The target, cell division protein ZapA from Desulfoluna, possibly a single domain of it: MTKANAQSLEEILTVDLFGETYKFKTDADSSEASAIVKSITDEVSRAGEGMKGPLTENRKFIQLLVATLNIAKELAEVKKNHADLHEKLTRKSATLIEKLGGCQP
The starting binder, a nanobody: QVKLQESGGGLVQPGESLTLSCAVSVRNLTILEMGWYRQAPGKQREMVASIIIMDTIYYLDSVKGRFTVSRDNTKNTVKLQMNSLKPEDTAIYYCNALVLEGGRIADYWGQGTQVTVSS

Modelled complex:
Amino acid sequence: MTKANAQSLEEILTVDLFGETYKFKTDADSSEASAIVKSITDEVSRAGEGMKGPLTENRKFIQLLVATLNIAKELAEVKKNHADLHEKLTRKSATLIEKLGGCQP
Amino acid sequence: QVKLQESGGGLVQPGESLTLSCAVSVRNLTILEMGWYRQAPGKQREMVASIIIMDTIYYLDSVKGRFTVSRDNTKNTVKLQMNSLKPEDTAIYYCNALVLEGGRIADYWGQGTQVTVSS
């Protein structure tokens, strides 16, 4: 959920892929827009590092598909790591509260 | 391990047909694209035809209507039916496959099969 400030400002997301430039209006701020572009272009480059031969339209599609799968996999790992960390902190907080409550004479 | 084995090349007369076949040996990996390239003496290798996992097909403009690429997913084979062959189709034809390995696209090539169309 974006705040009123983010909704009142529009940024231009400029993405350079496959020698083409694409421009999109976005409600992301400048820092977030830059991070999005970097994530996409890095994963597309990484997915295609081992490819040789000409870059056809089919190969652009495949490279984007693989980049998308890699991003989705990373997101799933981050979500899992976040959930695990949250659970660990919850247990530590409960243990500390119990120890403080047990300090009565 | 990925291995490609081509067959079906040869010497033909103009207007005749050939079928190239390539068996792609792959274990526990997804094949993203299978296709055919060719290289004539003194020229750069060019993609002739390919088919991706979603069944979208590419053809080089000069072979459209004459060549047909197809695949058999149960056998991991790709075929190129070459009709109405012309002397300018003379080249070494290479099978190519793109495979998804560890989140990256890796390409693999066959050793090539000679197609010669007499002038």
């Amino acid at each position: 959920m974006t705040k009123a400030n983010a909704q009142s400002l529009e940024e231009i997301l400029t993405v350079d892929l496959f020698g083409e430039t694409y421009k999109f209006k976005t409600d992301a701020d400048s820092s977030e827009a830059s991070a999005i572009v970097k994530s996409i272009t890095d994963e597309v480059s990484r997915a295609g590092e081992g490819m040789k031969g000409p870059l056809t339209e089919n190969r652009k599609f495949i490279q984007l598909l693989v980049a998308t799968l890699n991003i989705a996999k990373e997101l799933a790992e981050v979500k899992k790591n976040h959930a695990d960390l949250h659970e660990k902190l919850t247990r530590k907080s409960a243990t500390l509260i119990e120890k403080l409550g047990g300090c009565q004479p | 391990q990925v291995k490609l084995q081509e067959s079906g090349g040869g010497l033909v007369q103009p207007g005749e047909s050939l079928t190239l076949s390539c068996a792609v040996s792959v274990r526990n990996l997804t094949i993203l694209e299978m296709g055919w390239y060719r290289q004539a003496p003194g020229k750069q290798r060019e993609m002739v035809a390919s088919i991706i996992i979603m069944d979208t097909i590419y053809y080089l403009d000069s072979v459209k209507g004459r060549f047909t690429v197809s695949r058999d997913n149960t056998k991991n084979t790709v075929k190129l039916q070459m009709n109405s062959l012309k002397p300018e189709d003379t080249a070494i034809y290479y099978c190519n496959a793109l495979v998804l390995e560890g989140g990256r696209i890796a390409d693999y090539w066959g050793q090539g099969t000679q197609v010669t169309v007499s002038s």

Where does the nanobody sit? On two target helices and the loop near them. The helices offer a greasy strip, Phe61, Ile62, Leu65 and Val66, beside the charged Arg46, Glu49 and Arg59 and the polar Asn58 and Asn70. The loop runs from Gly50 through Met51, Lys52 and Pro54 to Thr56. Binder residues are counted straight along the chain shown, not by an antibody scheme. Both the structures and the verdicts on binding are computed, never measured: a model predicts each interface and judges it.

Do leucine 98 to isoleucine, glycine 103 to proline and aspartate 107 to threonine, all in the binder's third loop, favour binding or disfavour it?
Neither, by prediction; the best design so far stays the starting one. Leu98 lies against the target's Met51 and Arg59, and Ile98 keeps only Arg59. Pro103 preserves the backbone hydrogen bond to Asn70. Asp107's side chain bonds to the backbone of Lys52, and Thr107 does so too, adding Gly50. Threonine is also polar, which may help explain the even result.

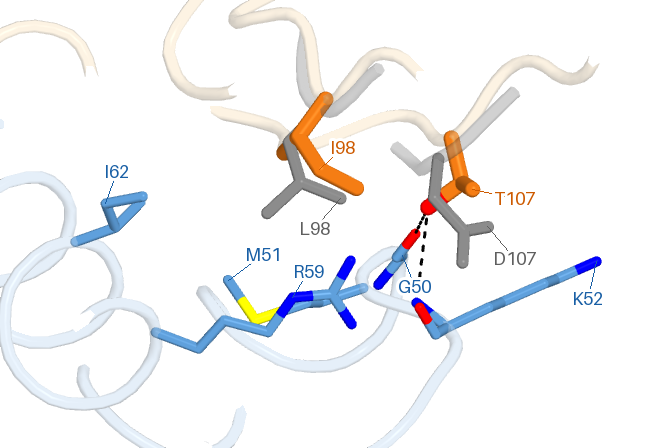
Close-up of leucine 98 to isoleucine and aspartate 107 to threonine, old side chains gray, new ones orange, and target residues Gly50, Met51, Lys52, Arg59 and Ile62 blue. Dashes in these pictures mark polar contacts in a single prediction; the text goes by what most predictions agree on, which may be fewer bonds.

Rank tyrosine 58 to phenylalanine (second loop), leucine 98 to arginine and arginine 104 to glycine (third loop) against the best design so far: which is expected to bind more strongly?
The best design so far, by a wide margin, so it stays. There, Tyr58 only grazes the target's Asn58, Leu98 covers Met51 and Arg59, and Arg104 forms a salt bridge with Glu49 despite lying near the like-charged Arg46. The variant's pose is too uncertain to read new contacts. Glycine cannot supply Arg104's charge, a plausible part of the loss, but the three substitutions are not separated.

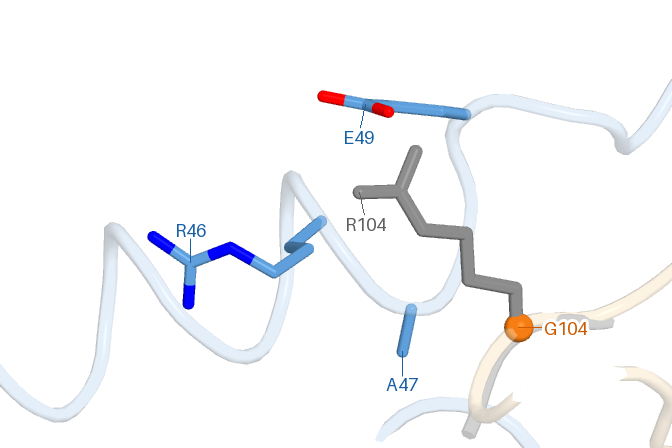
Close-up of arginine 104 to glycine, the variant laid onto the earlier design's pose, with target residues Arg46, Ala47 and Glu49.

Isoleucine 105 to phenylalanine, in the third loop: good idea or bad idea for binding?
Bad idea; predicted binding drops steeply, and the substitution is not kept. Ile105 nestles among the target's Ala47, Met51, Ile62, Gln63 and Val66, and its backbone bonds to that of Ala47. The model cannot place Phe105 reliably. Phenylalanine is greasy too, so its larger ring is the likelier problem.

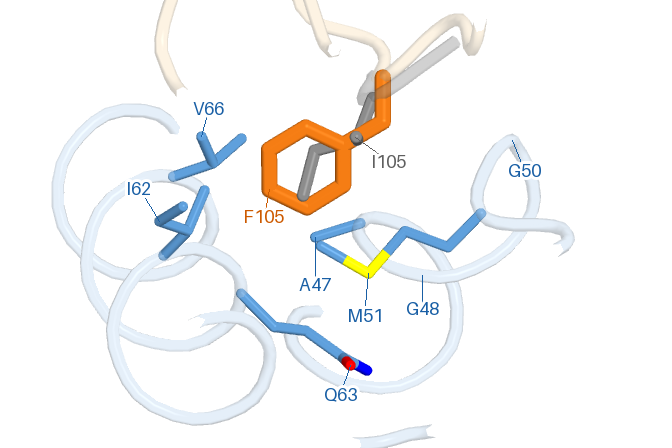
Close-up of isoleucine 105 to phenylalanine, with target residues Ala47, Gly48, Gly50, Met51, Ile62, Gln63 and Val66.

How does aspartate 107 to alanine, in the third loop, affect this binder compared with the best design so far?
It probably matches it, so the reference stays. Asp107 touches the target's Met51 and Lys52 and bonds to the Lys52 backbone through its side chain. Ala107 merely grazes Gly50. Elsewhere, the binder's Met47 gains contact with Pro54 and its Arg104 with Arg46, which may offset the loss.

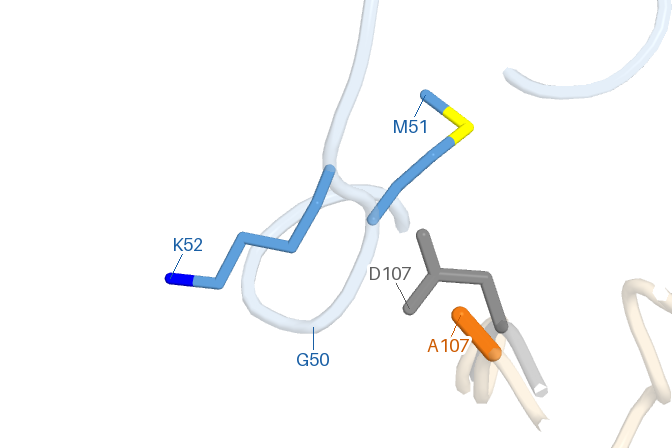
Close-up of aspartate 107 to alanine, with target residues Gly50, Met51 and Lys52.

What does leucine 98 to isoleucine, this time alone, do to the strength of the complex?
It weakens it, the model predicts, so leucine stays. Leu98 rests on the target's Met51 and Arg59, while the pose with Ile98 is unreliable. The two side chains are equally greasy and alike in size, so a difference in shape may matter. The contacts do not show why this substitution held level in company earlier.

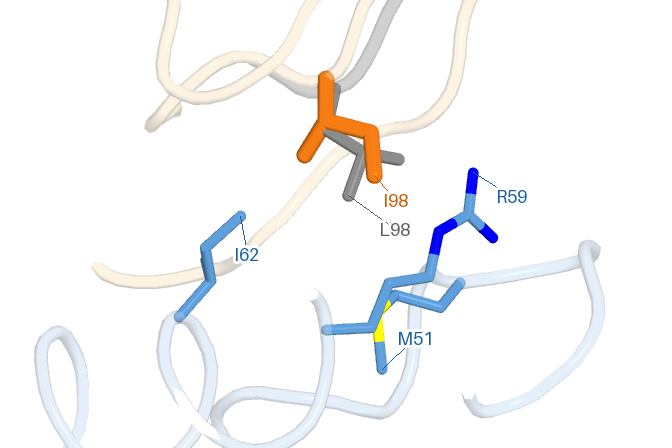
Close-up of leucine 98 to isoleucine, with target residues Met51, Arg59 and Ile62.

What is the predicted binding outcome of leucine 32 to glycine (first loop), with leucine 100 to tyrosine and aspartate 107 to tyrosine (third loop)?
A large reduction; the best design so far is unchanged. In it, Leu32 covers the target's Ile62, Leu100 meets Val66, and Asp107 holds the Lys52 backbone. None of the replacements has a trustworthy position. Glycine removes a greasy side chain and the tyrosines add bulk, so either change could contribute; the step cannot say which does.

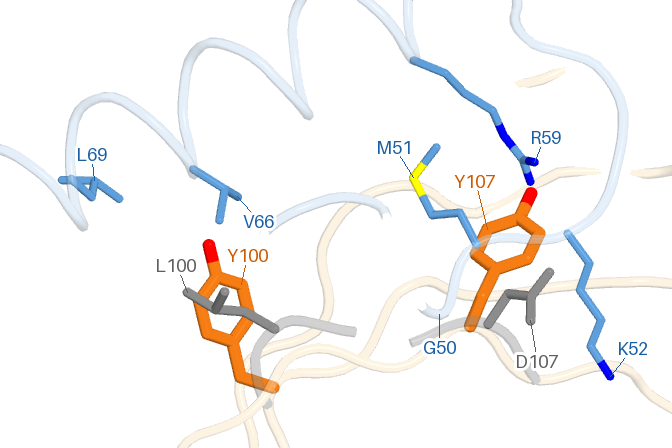
Close-up of leucine 100 to tyrosine and aspartate 107 to tyrosine, the variant laid onto the earlier design's pose, with target residues Gly50, Met51, Lys52, Arg59, Val66 and Leu69.

Does isoleucine 105 to tyrosine favour binding or disfavour it?
It disfavours it, by prediction, and isoleucine remains. The residue being replaced fills the greasy spot between the target's Ala47, Met51, Ile62 and Val66. Tyr105 has no dependable pose there. As with phenylalanine, an aromatic ring is probably too large for the space.

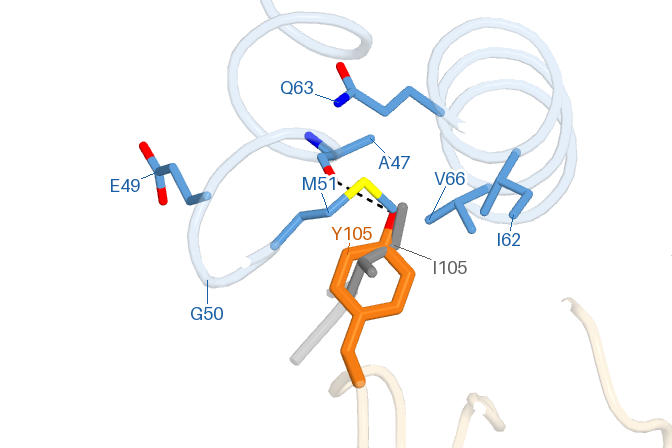
Close-up of isoleucine 105 to tyrosine, with target residues Ala47, Glu49, Gly50, Met51, Ile62, Gln63 and Val66.

Rank leucine 98 to glutamate plus alanine 106 to leucine, both in the third loop, against the best design so far: which should bind the target more strongly?
The best design so far, far more strongly by prediction, and it is retained. Its Leu98 contacts Met51 and Arg59; its Ala106 only brushes Gly50. Neither new side chain is placed with confidence. Glutamate could in principle attract Arg59, so the contacts leave the size of this loss unexplained, and the pair is not separated.

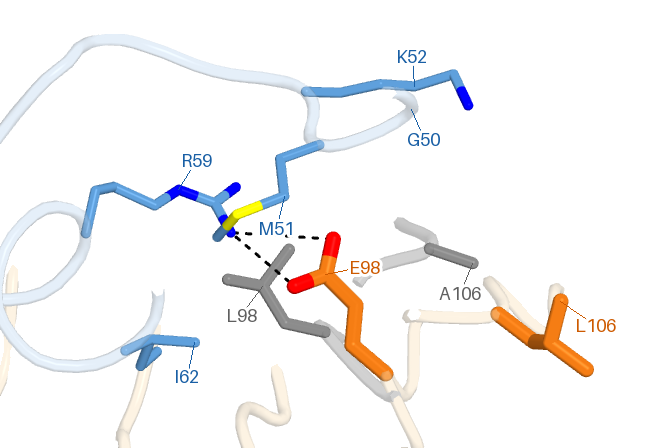
Close-up of leucine 98 to glutamate and alanine 106 to leucine, with target residues Gly50, Met51, Lys52, Arg59 and Ile62.

Glycine 103 to arginine, in the third loop: good idea or bad idea?
Neither, really; predicted binding holds steady and the reference stays. Gly103 offers a backbone hydrogen bond to the target's Asn70, and Arg103 keeps it. The new side chain also forms salt bridges with Glu43 and Glu74, but lies near the like-charged Arg46. That repulsion may cancel some of the gain.

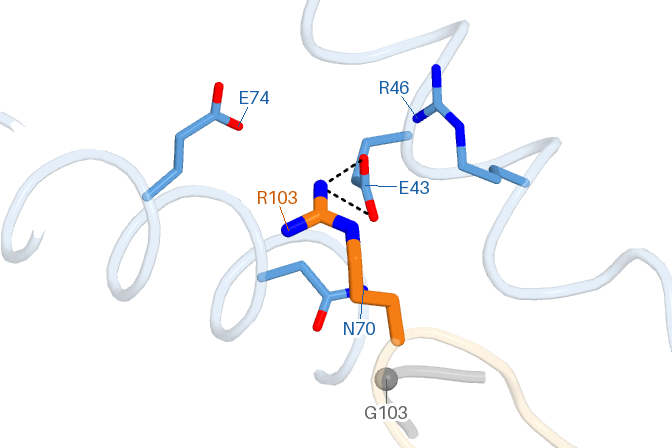
Close-up of glycine 103 to arginine, with target residues Glu43, Arg46, Asn70 and Glu74.

How do leucine 32 to isoleucine (first loop), isoleucine 52 to phenylalanine (second loop) and isoleucine 105 to serine (third loop) affect the binder together?
They probably leave it equal to the best design so far, which stays. Ile32 still covers the target's Ile62. Phe52 keeps Asn58 and Ile62 but loses Phe61. Ser105 gives up most of the greasy contacts, keeping Met51, while its backbone bonds to Ala47, Gly50 and Met51. Those extra backbone bonds may compensate for the lost greasy surface.

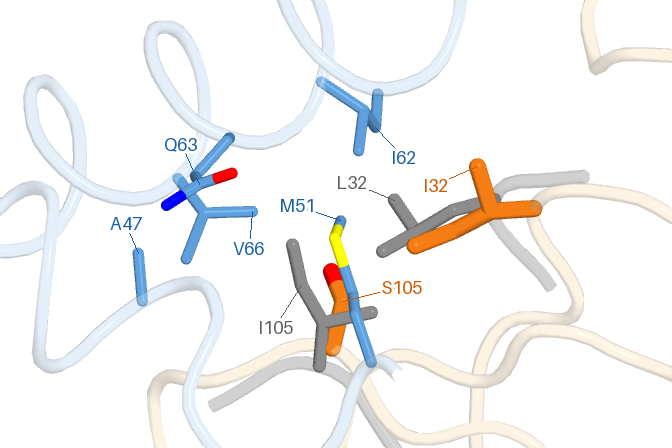
Close-up of leucine 32 to isoleucine and isoleucine 105 to serine, with target residues Ala47, Met51, Ile62, Gln63 and Val66.

What do serine 50 to arginine, isoleucine 52 to leucine (both around the second loop) and isoleucine 105 to phenylalanine do to the strength of the complex?
They weaken it greatly, by prediction, and are dropped. Ser50 had only grazed the target's Asn58, Ile52 had covered Asn58, Phe61 and Ile62, and Ile105 had filled its greasy spot. No new contact can be read reliably. Phenylalanine 105 alone was already predicted to be very harmful, probably through its bulk; what the other two add is unknown.

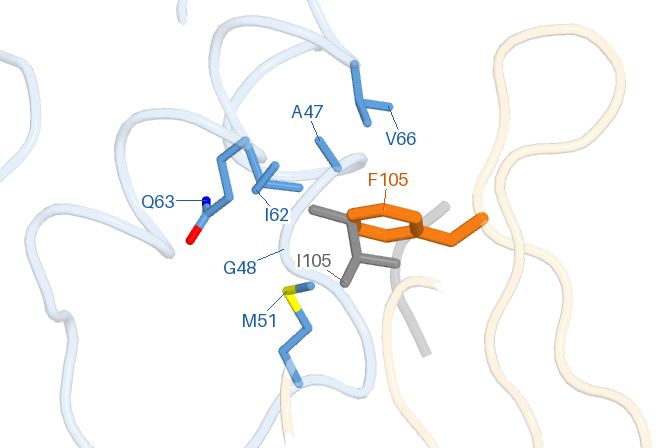
Close-up of isoleucine 105 to phenylalanine, with target residues Ala47, Gly48, Met51, Ile62, Gln63 and Val66.

What is the predicted outcome of methionine 54 to threonine and isoleucine 57 to threonine (second loop) with alanine 106 to isoleucine (third loop)?
An improvement, and all three carry forward in the new best design so far. Met54 touches the target's Phe61 and Leu65; Thr54 keeps only Phe61. Thr57 still grazes Asn58, and Ile106 still grazes Gly50. The contacts do not explain the gain, and the credit cannot be divided.

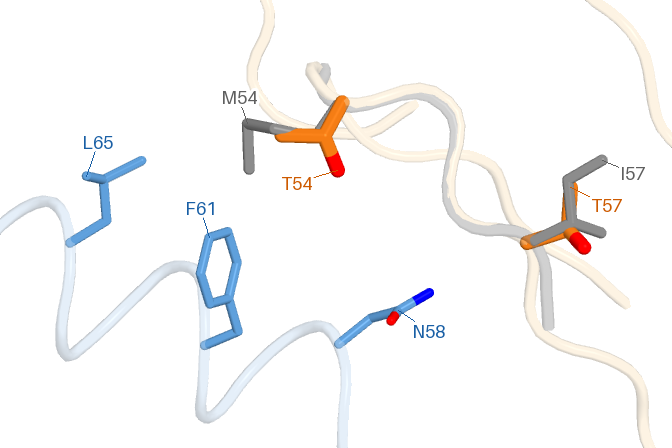
Close-up of methionine 54 to threonine and isoleucine 57 to threonine, with target residues Asn58, Phe61 and Leu65.

Do threonine 56 to serine (second loop) and leucine 100 to asparagine (third loop) favour binding or disfavour it?
They favour it, the model predicts, and both are carried forward. Thr56 only brushes the target's Asn58, whereas Ser56 bonds to it through both backbone and side chain. Asn100 still touches Val66. Arg104 gains a bond to Arg46's backbone, though the binder's Asn96 loses its bond to Arg59. The new bonds at polar Asn58 may help, but the pair shares the credit.

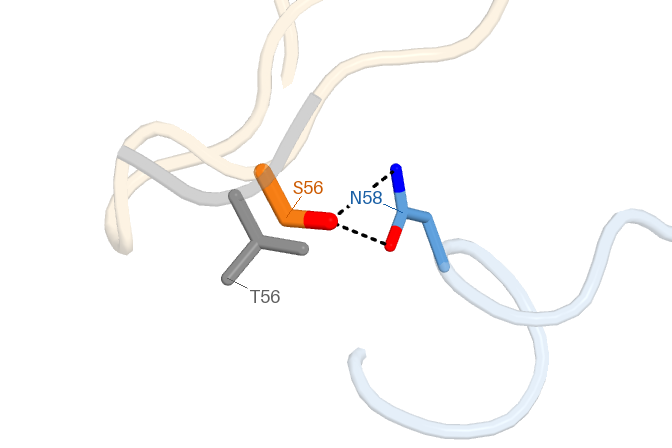
Close-up of threonine 56 to serine, with target residue Asn58.

Rank isoleucine 52 to leucine plus aspartate 107 to asparagine against the best design so far: which is predicted to bind more strongly?
The best design so far, by far, and it stays. Leu52 keeps the contacts with the target's Asn58 and Ile62, and Asn107 even gains a side-chain bond to the Lys52 backbone. Yet Ser56 loses its backbone bond to Asn58, and Glu33 its contact with Arg59. Those losses may contribute, though they seem small for so large a drop.

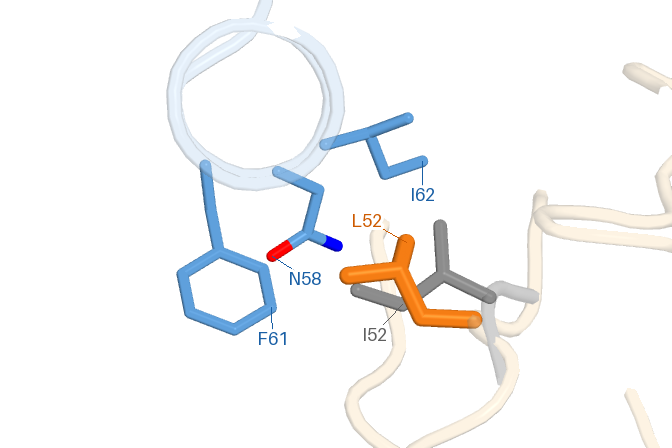
Close-up of isoleucine 52 to leucine, with target residues Asn58, Phe61 and Ile62.

Isoleucine 52 to valine, leucine 98 to phenylalanine and aspartate 107 to asparagine: good idea or bad idea?
Bad idea; predicted binding drops, and none is kept. Val52 still meets the target's Asn58 and Ile62, Phe98 adds Met51 to Arg59, and Asn107 grazes Gly50 and Lys52 as aspartate did. Ser56 again loses its backbone bond to Asn58, a possible factor. The contacts say little more, and the three are not separated.

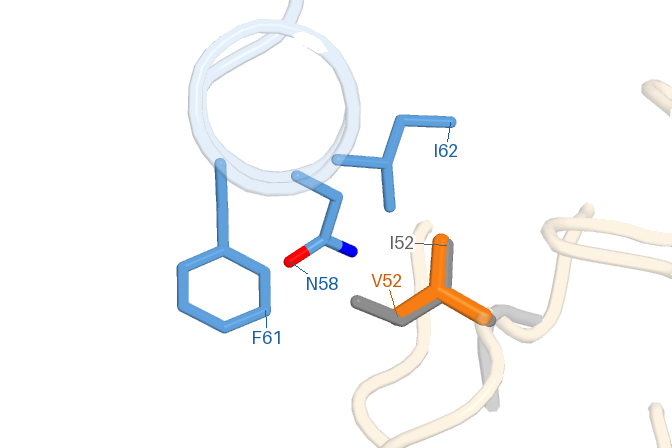
Close-up of isoleucine 52 to valine, with target residues Asn58, Phe61 and Ile62.

How does leucine 98 to alanine, on its own, compare with the best design so far?
It probably outperforms it, so alanine 98 carries forward. Leu98 rests on the target's Arg59; Ala98 hardly reaches it. Meanwhile Asp107 gains a salt bridge with Arg59, and Ile105 a backbone bond with Met51, although Tyr37 and Arg104 each lose a hydrogen bond. A smaller side chain may free Arg59 to pair with the oppositely charged Asp107.

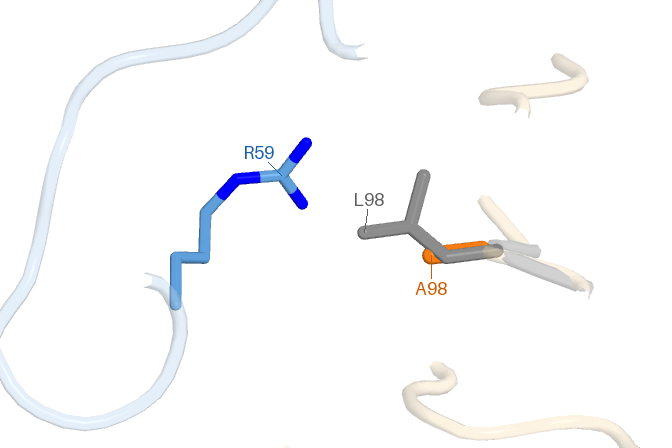
Close-up of leucine 98 to alanine, with target residue Arg59.

What do isoleucine 52 to histidine and aspartate 107 to glutamate do to the strength of the complex?
They weaken it greatly, by prediction, and are not kept. His52 still touches the target's Asn58, Phe61 and Ile62, and Glu107 keeps both the salt bridge with Arg59 and the bond to the Lys52 backbone. It loses the backbone bond with Gly50, however, and Tyr37 loses Gly53 and Pro54. Glutamate's extra length may disturb this fit, but histidine could equally be at fault.

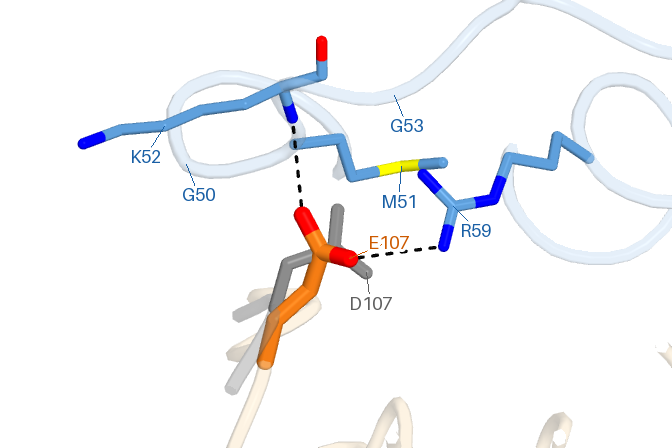
Close-up of aspartate 107 to glutamate, with target residues Gly50, Met51, Lys52, Gly53 and Arg59.

Which design comes out best overall?
The one carrying threonine 54, serine 56, threonine 57, alanine 98, asparagine 100 and isoleucine 106, predicted to bind far better than the start: QVKLQESGGGLVQPGESLTLSCAVSVRNLTILEMGWYRQAPGKQREMVASIIITDSTYYLDSVKGRFTVSRDNTKNTVKLQMNSLKPEDTAIYYCNAAVNEGGRIIDYWGQGTQVTVSS

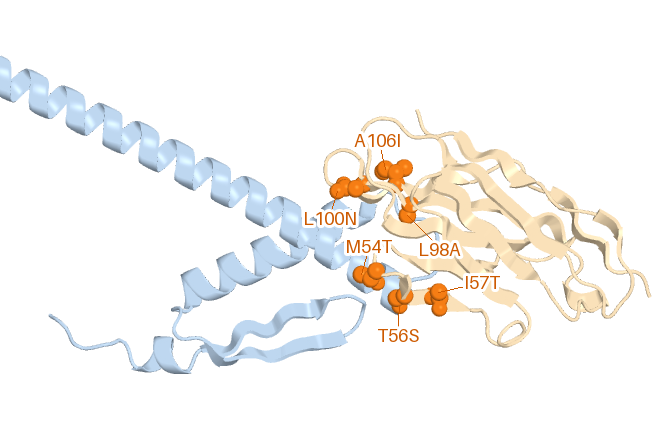
The whole final complex, target pale blue and binder pale orange, with side chains that differ from the start as orange spheres.

What does this target want from a binder?
The predictions favor a compact greasy side chain at 105, facing Met51, Ile62 and Val66. Isoleucine serves well, and aromatic rings there are best avoided; serine held level only alongside other substitutions. Position 98, by Arg59, favors small alanine: isoleucine alone did worse in the starting design, and arginine, glutamate and phenylalanine appeared only in losing groups.

At 107, aspartate is the safest choice, pairing with Arg59 and holding the loop around Gly50 and Lys52. Alanine was tolerated early on, but asparagine, glutamate and tyrosine all fell in combinations, so their own effects stay uncertain. Greasy residues at 32 and 52 suit Ile62, with leucine or isoleucine at 32 and isoleucine at 52 the better-supported choices. Serine 56, bonding to Asn58, and asparagine 100, beside Val66, are favored as a pair, as are threonine 54, threonine 57 and isoleucine 106 as a trio.

Position 103 is forgiving, perhaps because its backbone makes the bond to Asn70. Glu33 opposite Arg59 and Arg104 opposite Glu49 offer matching charges and are sensible to keep, though neither was tested alone.